Side-chain replacements in a minibinder against a TnsA domain protein

The target is the TnsA endonuclease N-terminal domain-containing protein of Archaeoglobus sulfaticallidus PM70-1: MPKSRRSLLKQTEHDEAVKKLASRYRRQHPSATVYADASGFLKPRMIGSHRPDIIVVFRNGRGRIIEIETEDTINTEHARAQARSFRGYANLKGFRFDVFLAENIV

The starting binder has 93 residues: GESDEEEDELIQALAKIFMKIVLKKLKKAEKKDPDITRKEFRKIVEEAFEEKKEELGGGGISQFLWNLVKDIVEEAMDDYFIAWKKKQKKKKK

Co-folded model of the target and the binder:
Amino acid sequence: MPKSRRSLLKQTEHDEAVKKLASRYRRQHPSATVYADASGFLKPRMIGSHRPDIIVVFRNGRGRIIEIETEDTINTEHARAQARSFRGYANLKGFRFDVFLAENIV
Amino acid sequence: GESDEEEDELIQALAKIFMKIVLKKLKKAEKKDPDITRKEFRKIVEEAFEEKKEELGGGGISQFLWNLVKDIVEEAMDDYFIAWKKKQKKKKK
């Protein structure tokens, strides 16, 4: 099968993982504000030229930035550029930054 | 799905275990220096989490679940720290 079919399946897996994890944060952390690039959520703000998949802002001022990648994308220059930008912002603001593989969430 | 409820229960159980560990470490640290700063408090929480996570190894628990447990514990411990500092101020007066 062509690479494009595999890429579409991985994109679907990515989008499902974003929504599943964001929903779990909302459910488990009702006092937090959860932004996610998924239906039913307010979109995360841009950080540099990139929009992270999930931002969680806790009541006490702590935050977490989460990027979700797939096996296809985790080692790309695009993913590295995003990670550098998000990690830099997180360090500046005292937020945590993490990258997860979608297959470990879904 | 069905696994979501099981993972939610696991998250809550782990959070309770970590709360006990952090409180024990805080009491030990208070004996050595009763004027613990916010930064020292956060370091205790971080160390307890990393120590226990290493002790349990991979344990079938994904990194995102560990991070979620950590976020729950830290929020609760931040509330605890605020109350604890208020109590110390009253004792000094």

The target site is rich in arginine. Its helices supply Lys20, Leu21, Arg24, Tyr25, Arg27, Gln28, Asn104 and Ile105, its strands Phe58, Arg62, Arg64, Arg96, Asp98 and Phe100, and its loops His29, Ser31, Arg59 and Asn60. The starting binder lays helix 3 across this surface, supported by helices 1 and 2.

All structures and binding effects here are computed predictions, not measurements. Each variant is built on and compared with the template, meaning the best design so far.

Variant 1. Consider R42K, on helix 2: it is predicted to hurt binding badly. The binder's Arg42 rests against the target's Arg62 despite their like charges. Lysine keeps the charge but lacks the flat guanidinium group, which may matter for that packing. No reliable bound arrangement emerges, so the cause is uncertain.

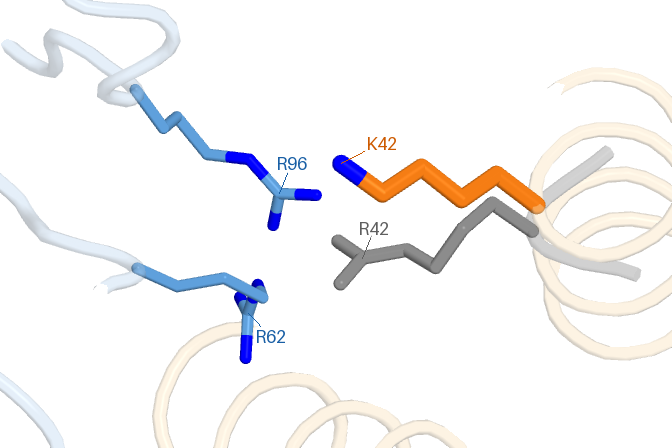
R42K near target Arg62 and Arg96, with the old side chain gray, the new one orange and target residues blue. Dashes in these pictures mark polar contacts in a single prediction; some don't hold up in repeat predictions, and the text doesn't count them.

Variant 2. With F64A+E75D in place, the binder is predicted to fall far short of the template. On helix 3, Phe64 sits against target Leu21, Phe100, Asn104 and Ile105, while Glu75 hydrogen-bonds to target His29 and Ser31. Both side chains become shorter, and either change could explain why the complex is no longer well defined.

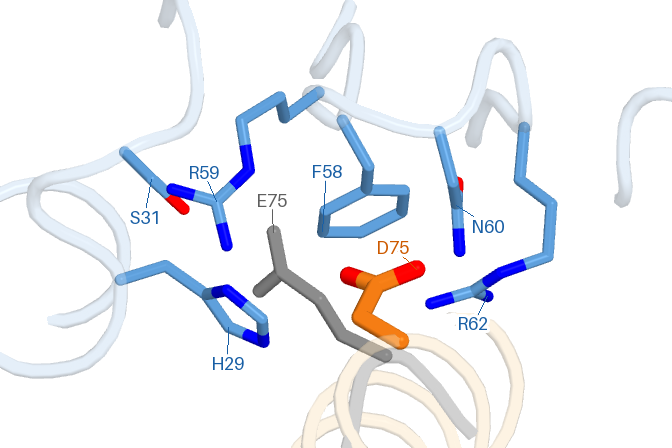
E75D laid onto the template's pose, near target His29, Ser31 and Phe58.

Variant 3. If E7D+E75L is introduced, predicted binding is severely compromised. Glu7, on helix 1, forms a salt bridge with target Arg24, which aspartate may struggle to reach. Leucine cannot reproduce the hydrogen bonds of the binder's Glu75. The placement becomes uncertain, and the two effects cannot be separated.

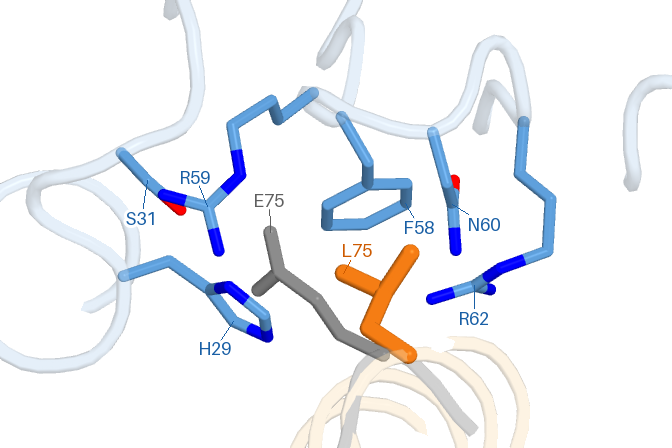
E75L laid onto the template's pose, near target His29, Ser31 and Phe58.

Variant 4. The computed effect of Q63F+D78S is reduced target engagement. On helix 3, Gln63 leans on target Phe100, while Asp78 hydrogen-bonds to target Asn60 and pairs with target Arg62. Losing that charge pair is a plausible cost, but there is no dependable structure, and the added ring may also contribute.

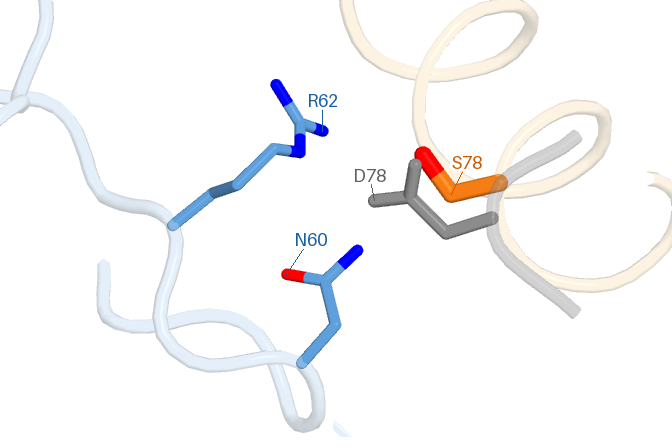
D78S with target Asn60 and Arg62.

Variant 5. In the case of L68E, affinity is expected to decrease. Leu68, on helix 3, lies against target Arg24 and Tyr25. Glutamate could in principle pair with the arginine, yet no convincing complex results. Its long, charged side chain may fit poorly here.

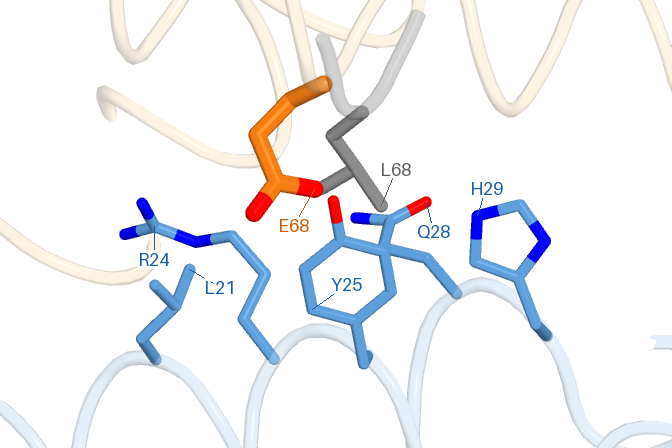
L68E with target Arg24, Tyr25 and His29.

Variant 6. With D71W, the binder ranks far below the template in predicted binding. Asp71, on helix 3, hydrogen-bonds to the target's Tyr25, touches its Phe58 and forms a salt bridge with its Arg64. Tryptophan removes the charge and adds considerable bulk, probably explaining why the binder finds no clear seat.

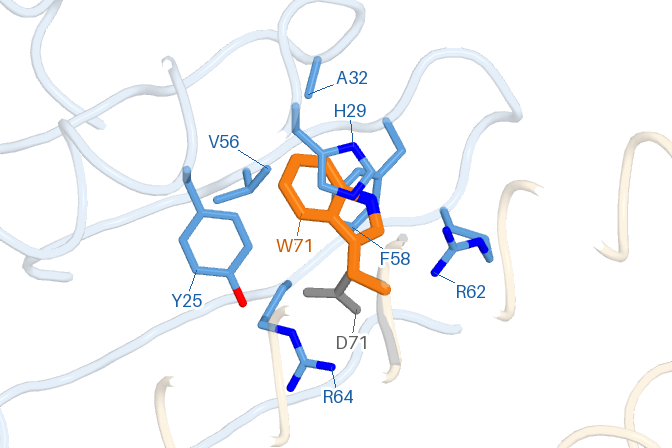
D71W laid onto the template's pose, near target Tyr25, Phe58 and Arg64.

Variant 7. Consider F64Y+E75K: it hurts modelled binding greatly and leaves the complex unresolved. Tyrosine adds a hydroxyl at the largely nonpolar patch around target Phe100. Lysine replaces the acid that bonds to target His29 with a positive charge, which this basic surface may repel. Neither replacement is tested alone.

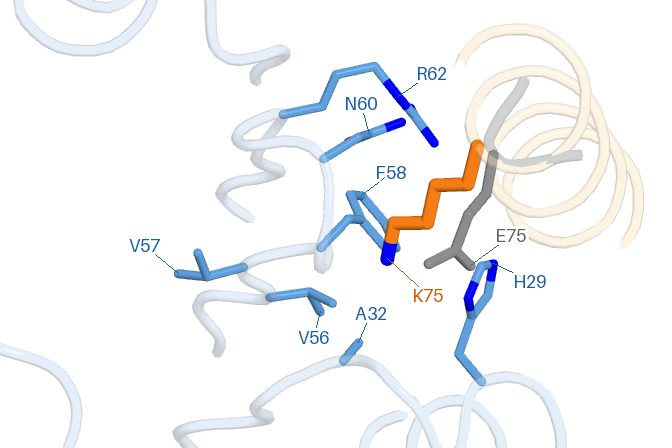
E75K laid onto the template's pose, near target His29, Phe58 and Arg62.

Variant 8. With N67L+E74P in place, the binder is expected to underperform the template by a wide margin. Binder Asn67 hydrogen-bonds to target Asp98, and binder Glu74 pairs with target Arg62 and Arg96. Neither new side chain can do this, and proline may also distort helix 3, though no trustworthy complex is available to check.

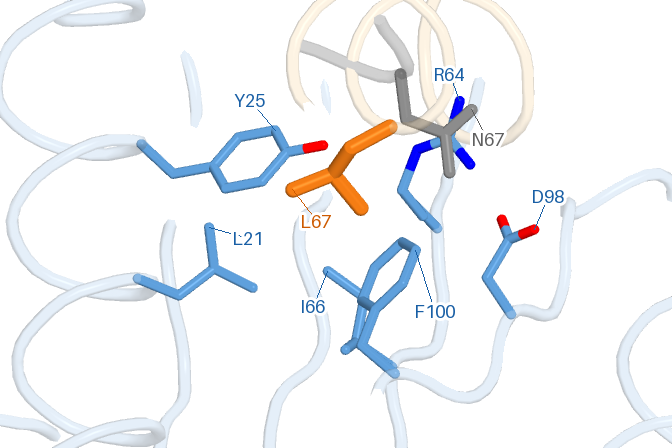
N67L laid onto the template's pose, near target Arg64, Asp98 and Phe100.

Variant 9. If I72S is introduced, predicted binding improves greatly. Ile72, on helix 3, presses against target His29, whereas serine only grazes it and target Gln28. Elsewhere, binder Arg42 gains a hydrogen bond to the backbone of target Asn60, and binder Glu46 loses its salt bridge to target Arg96. A small polar residue may let the helix settle more comfortably, though the contacts hardly explain so large a gain. This becomes the template.

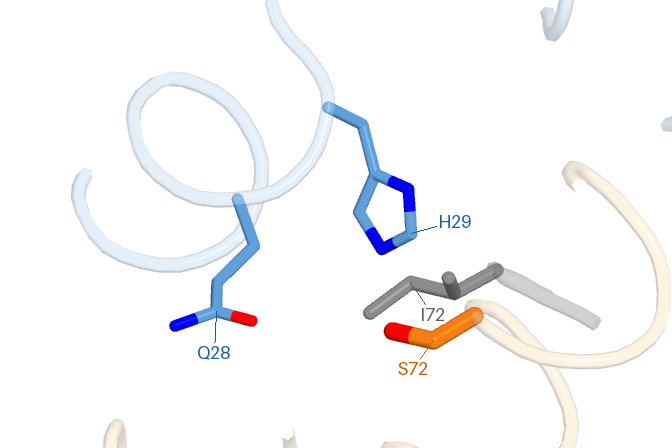
I72S with target Gln28 and His29.

Variant 10. The modelled effect of D79H is sharply reduced engagement, with no settled binding geometry. Asp79, on helix 3, forms a salt bridge with target Arg59. Mostly neutral histidine is a poor substitute for an acid, suggesting that this charge pair matters.

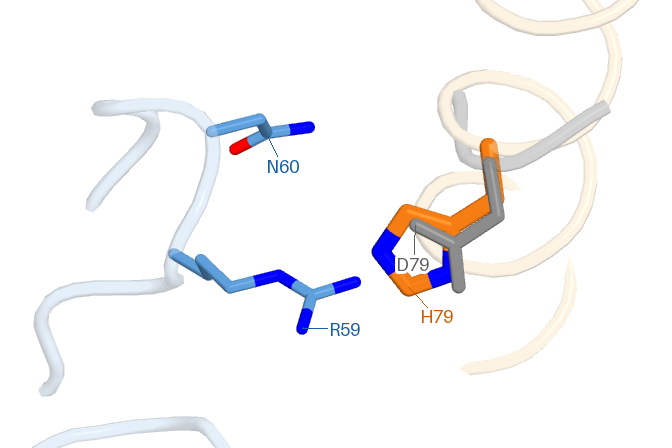
D79H with target Arg59 and Asn60.

Variant 11. In the case of L68D+K70D, affinity is predicted to increase. Binder position 68 trades packing against target Tyr25 for a hydrogen bond to target His29. Position 70 no longer holds a positive charge beside target Arg96, and its aspartate just brushes target Arg64. The new bond, relief of repulsion or both may be responsible. Both replacements are carried forward.

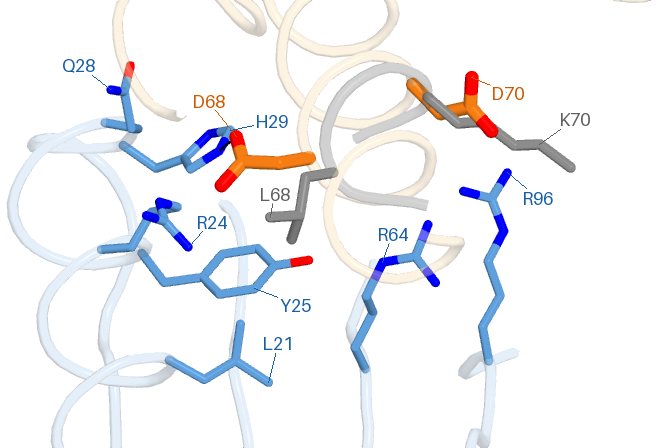
L68D+K70D with target Tyr25, His29, Arg64 and Arg96.

Variant 12. With D70G+E75K, the binder is expected to rank far below the template. Binder Asp70 makes little contact, but glycine may loosen helix 3. Binder Glu75 bonds to target His29 and rests on target Phe58, so reversing its charge is also suspect. The complex is too uncertain to assign blame.

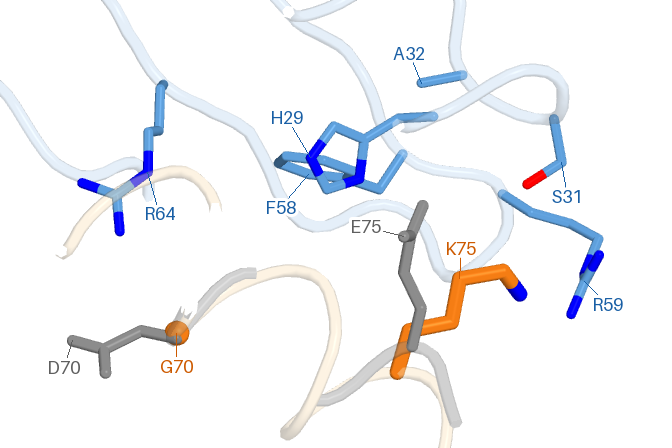
D70G+E75K laid onto the template's pose, near target His29, Phe58 and Arg64.

Variant 13. Consider L65D: it is predicted to hurt binding severely. Leu65, on helix 3, only skims target Arg24. In the variant, binder Asp65 and Asp68 both form salt bridges with that arginine, but on helix 1, Glu7 stops packing against it and Asp4 loses its bridges to target Lys20 and Arg24. Too many acids may be competing for one partner, or the leucine may support the binder's own fold.

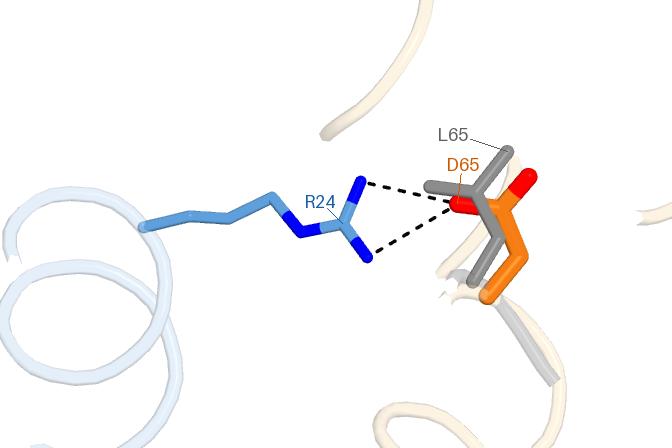
L65D with target Arg24.

Variant 14. With F64L in place, computed binding falls far behind the template's. Leucine keeps the contacts with target Leu21 and Phe100 but misses target Ile105, and helix 1 loses salt bridges to target Lys20 and Arg24. Hydrophobicity alone seems insufficient here, and a flat ring may fit better.

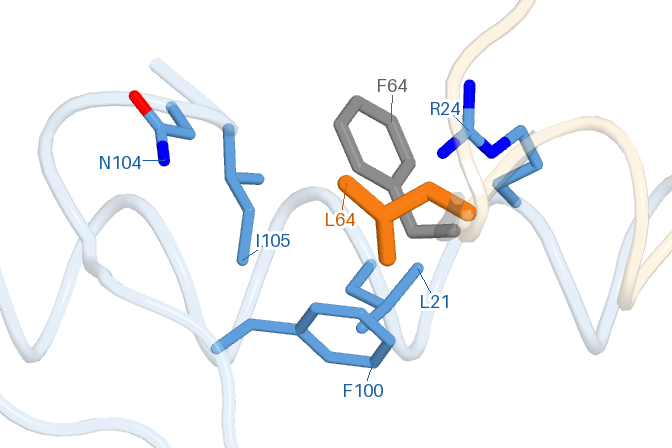
F64L with target Leu21, Phe100 and Ile105.

Variant 15. If D68T is introduced, modelled binding is heavily compromised. Threonine lies against target Arg24 and Tyr25, much as the original leucine does, and gives up the hydrogen bond to target His29. Together with L68E, this suggests that the position favors a side chain that is both short and acidic.

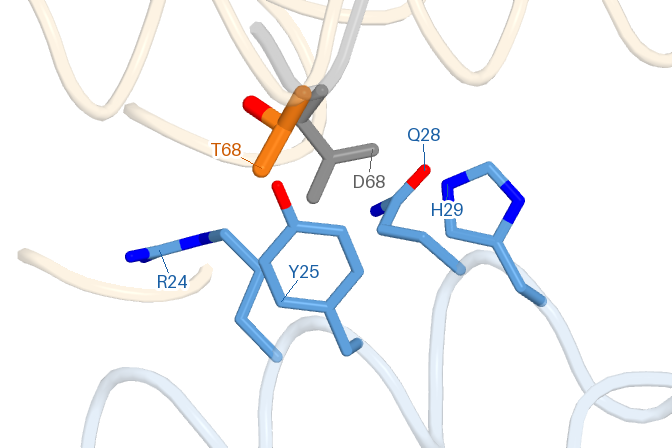
D68T with target Arg24, Tyr25 and His29.

Variant 16. The predicted effect of R38K+F64H is improved engagement. Position 38, on helix 2, has no lasting target contact before or after. Binder His64 leaves target Leu21 but keeps a ring against target Phe100 and Ile105, adding hydrogen bonds to target Arg24 and the backbone of target Asn104. That arginine gains a salt bridge with binder Asp68 and loses those with binder Asp4 and Asp8. The polar ring offers a plausible explanation, but neither replacement is isolated. Both enter the template.

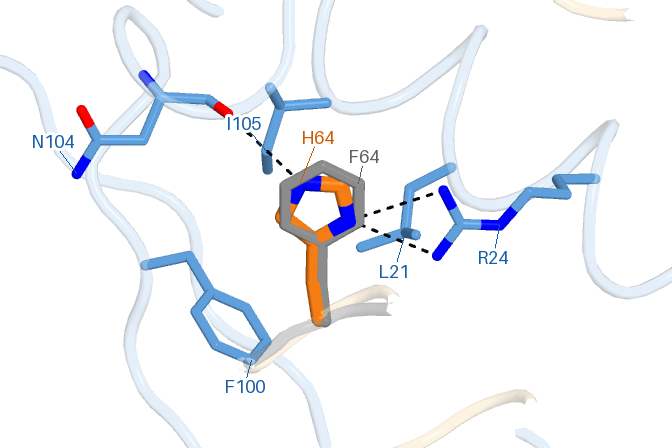
F64H with target Arg24, Phe100, Asn104 and Ile105.

Variant 17. In the case of R42F, affinity is expected to increase. Binder Arg42 holds a positive charge near target Arg62, whereas phenylalanine is neutral and makes only glancing contact. Relief of repulsion seems likelier than new packing, and lysine in variant 1 offers no such relief. The replacement is kept.

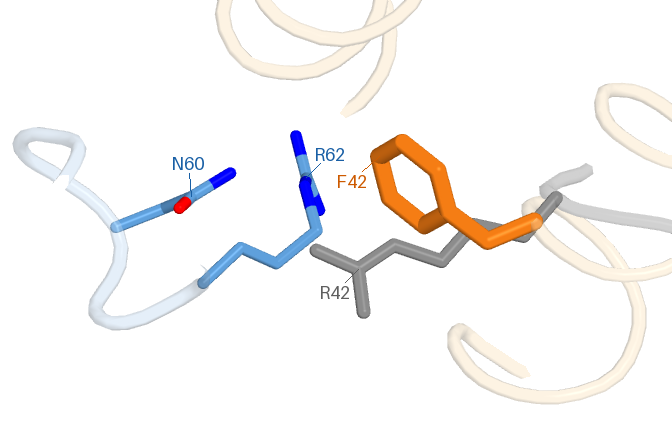
R42F with target Asn60 and Arg62.

The best design is variant 17, carrying R38K+R42F+F64H+L68D+K70D+I72S. It has a confidently modelled interface and is predicted to bind far better than the starting binder.

Its sequence is: GESDEEEDELIQALAKIFMKIVLKKLKKAEKKDPDITKKEFFKIVEEAFEEKKEELGGGGISQHLWNDVDDSVEEAMDDYFIAWKKKQKKKKK

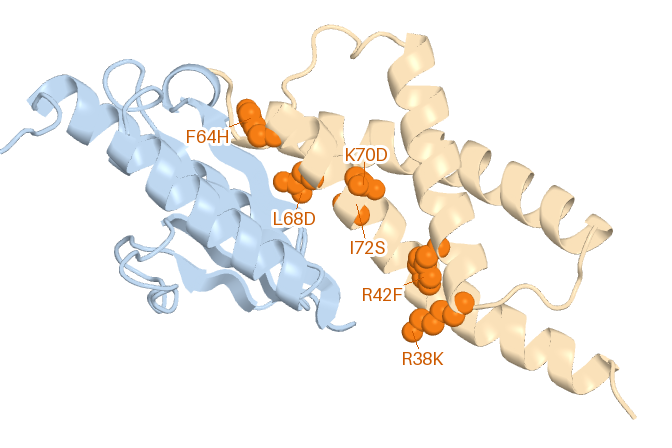
The final complex, with the target pale blue, the binder pale orange and side chains that differ from the start as orange spheres.

The predictions favor a binder whose helix 3 presents acids to this basic site. Single replacements support Asp68 facing target Arg24 and His29, Asp71 facing target Tyr25 and Arg64, and Asp79 facing target Arg59. The binder's Asn67, Glu74, Glu75 and Asp78 extend this polar network, though they are tested only in paired replacements. On helix 1, Glu7, Asp8 and Ile11 engage the target helix bearing Arg24.

The predictions also favor a ring at binder position 64, with histidine offering both packing and hydrogen bonds, a small polar residue at 72, leucine over aspartate at 65, and no positive charge at 42 or, less certainly, 70. They argue against bulk at 71, removing acids that already have partners, and assuming that every added salt bridge helps.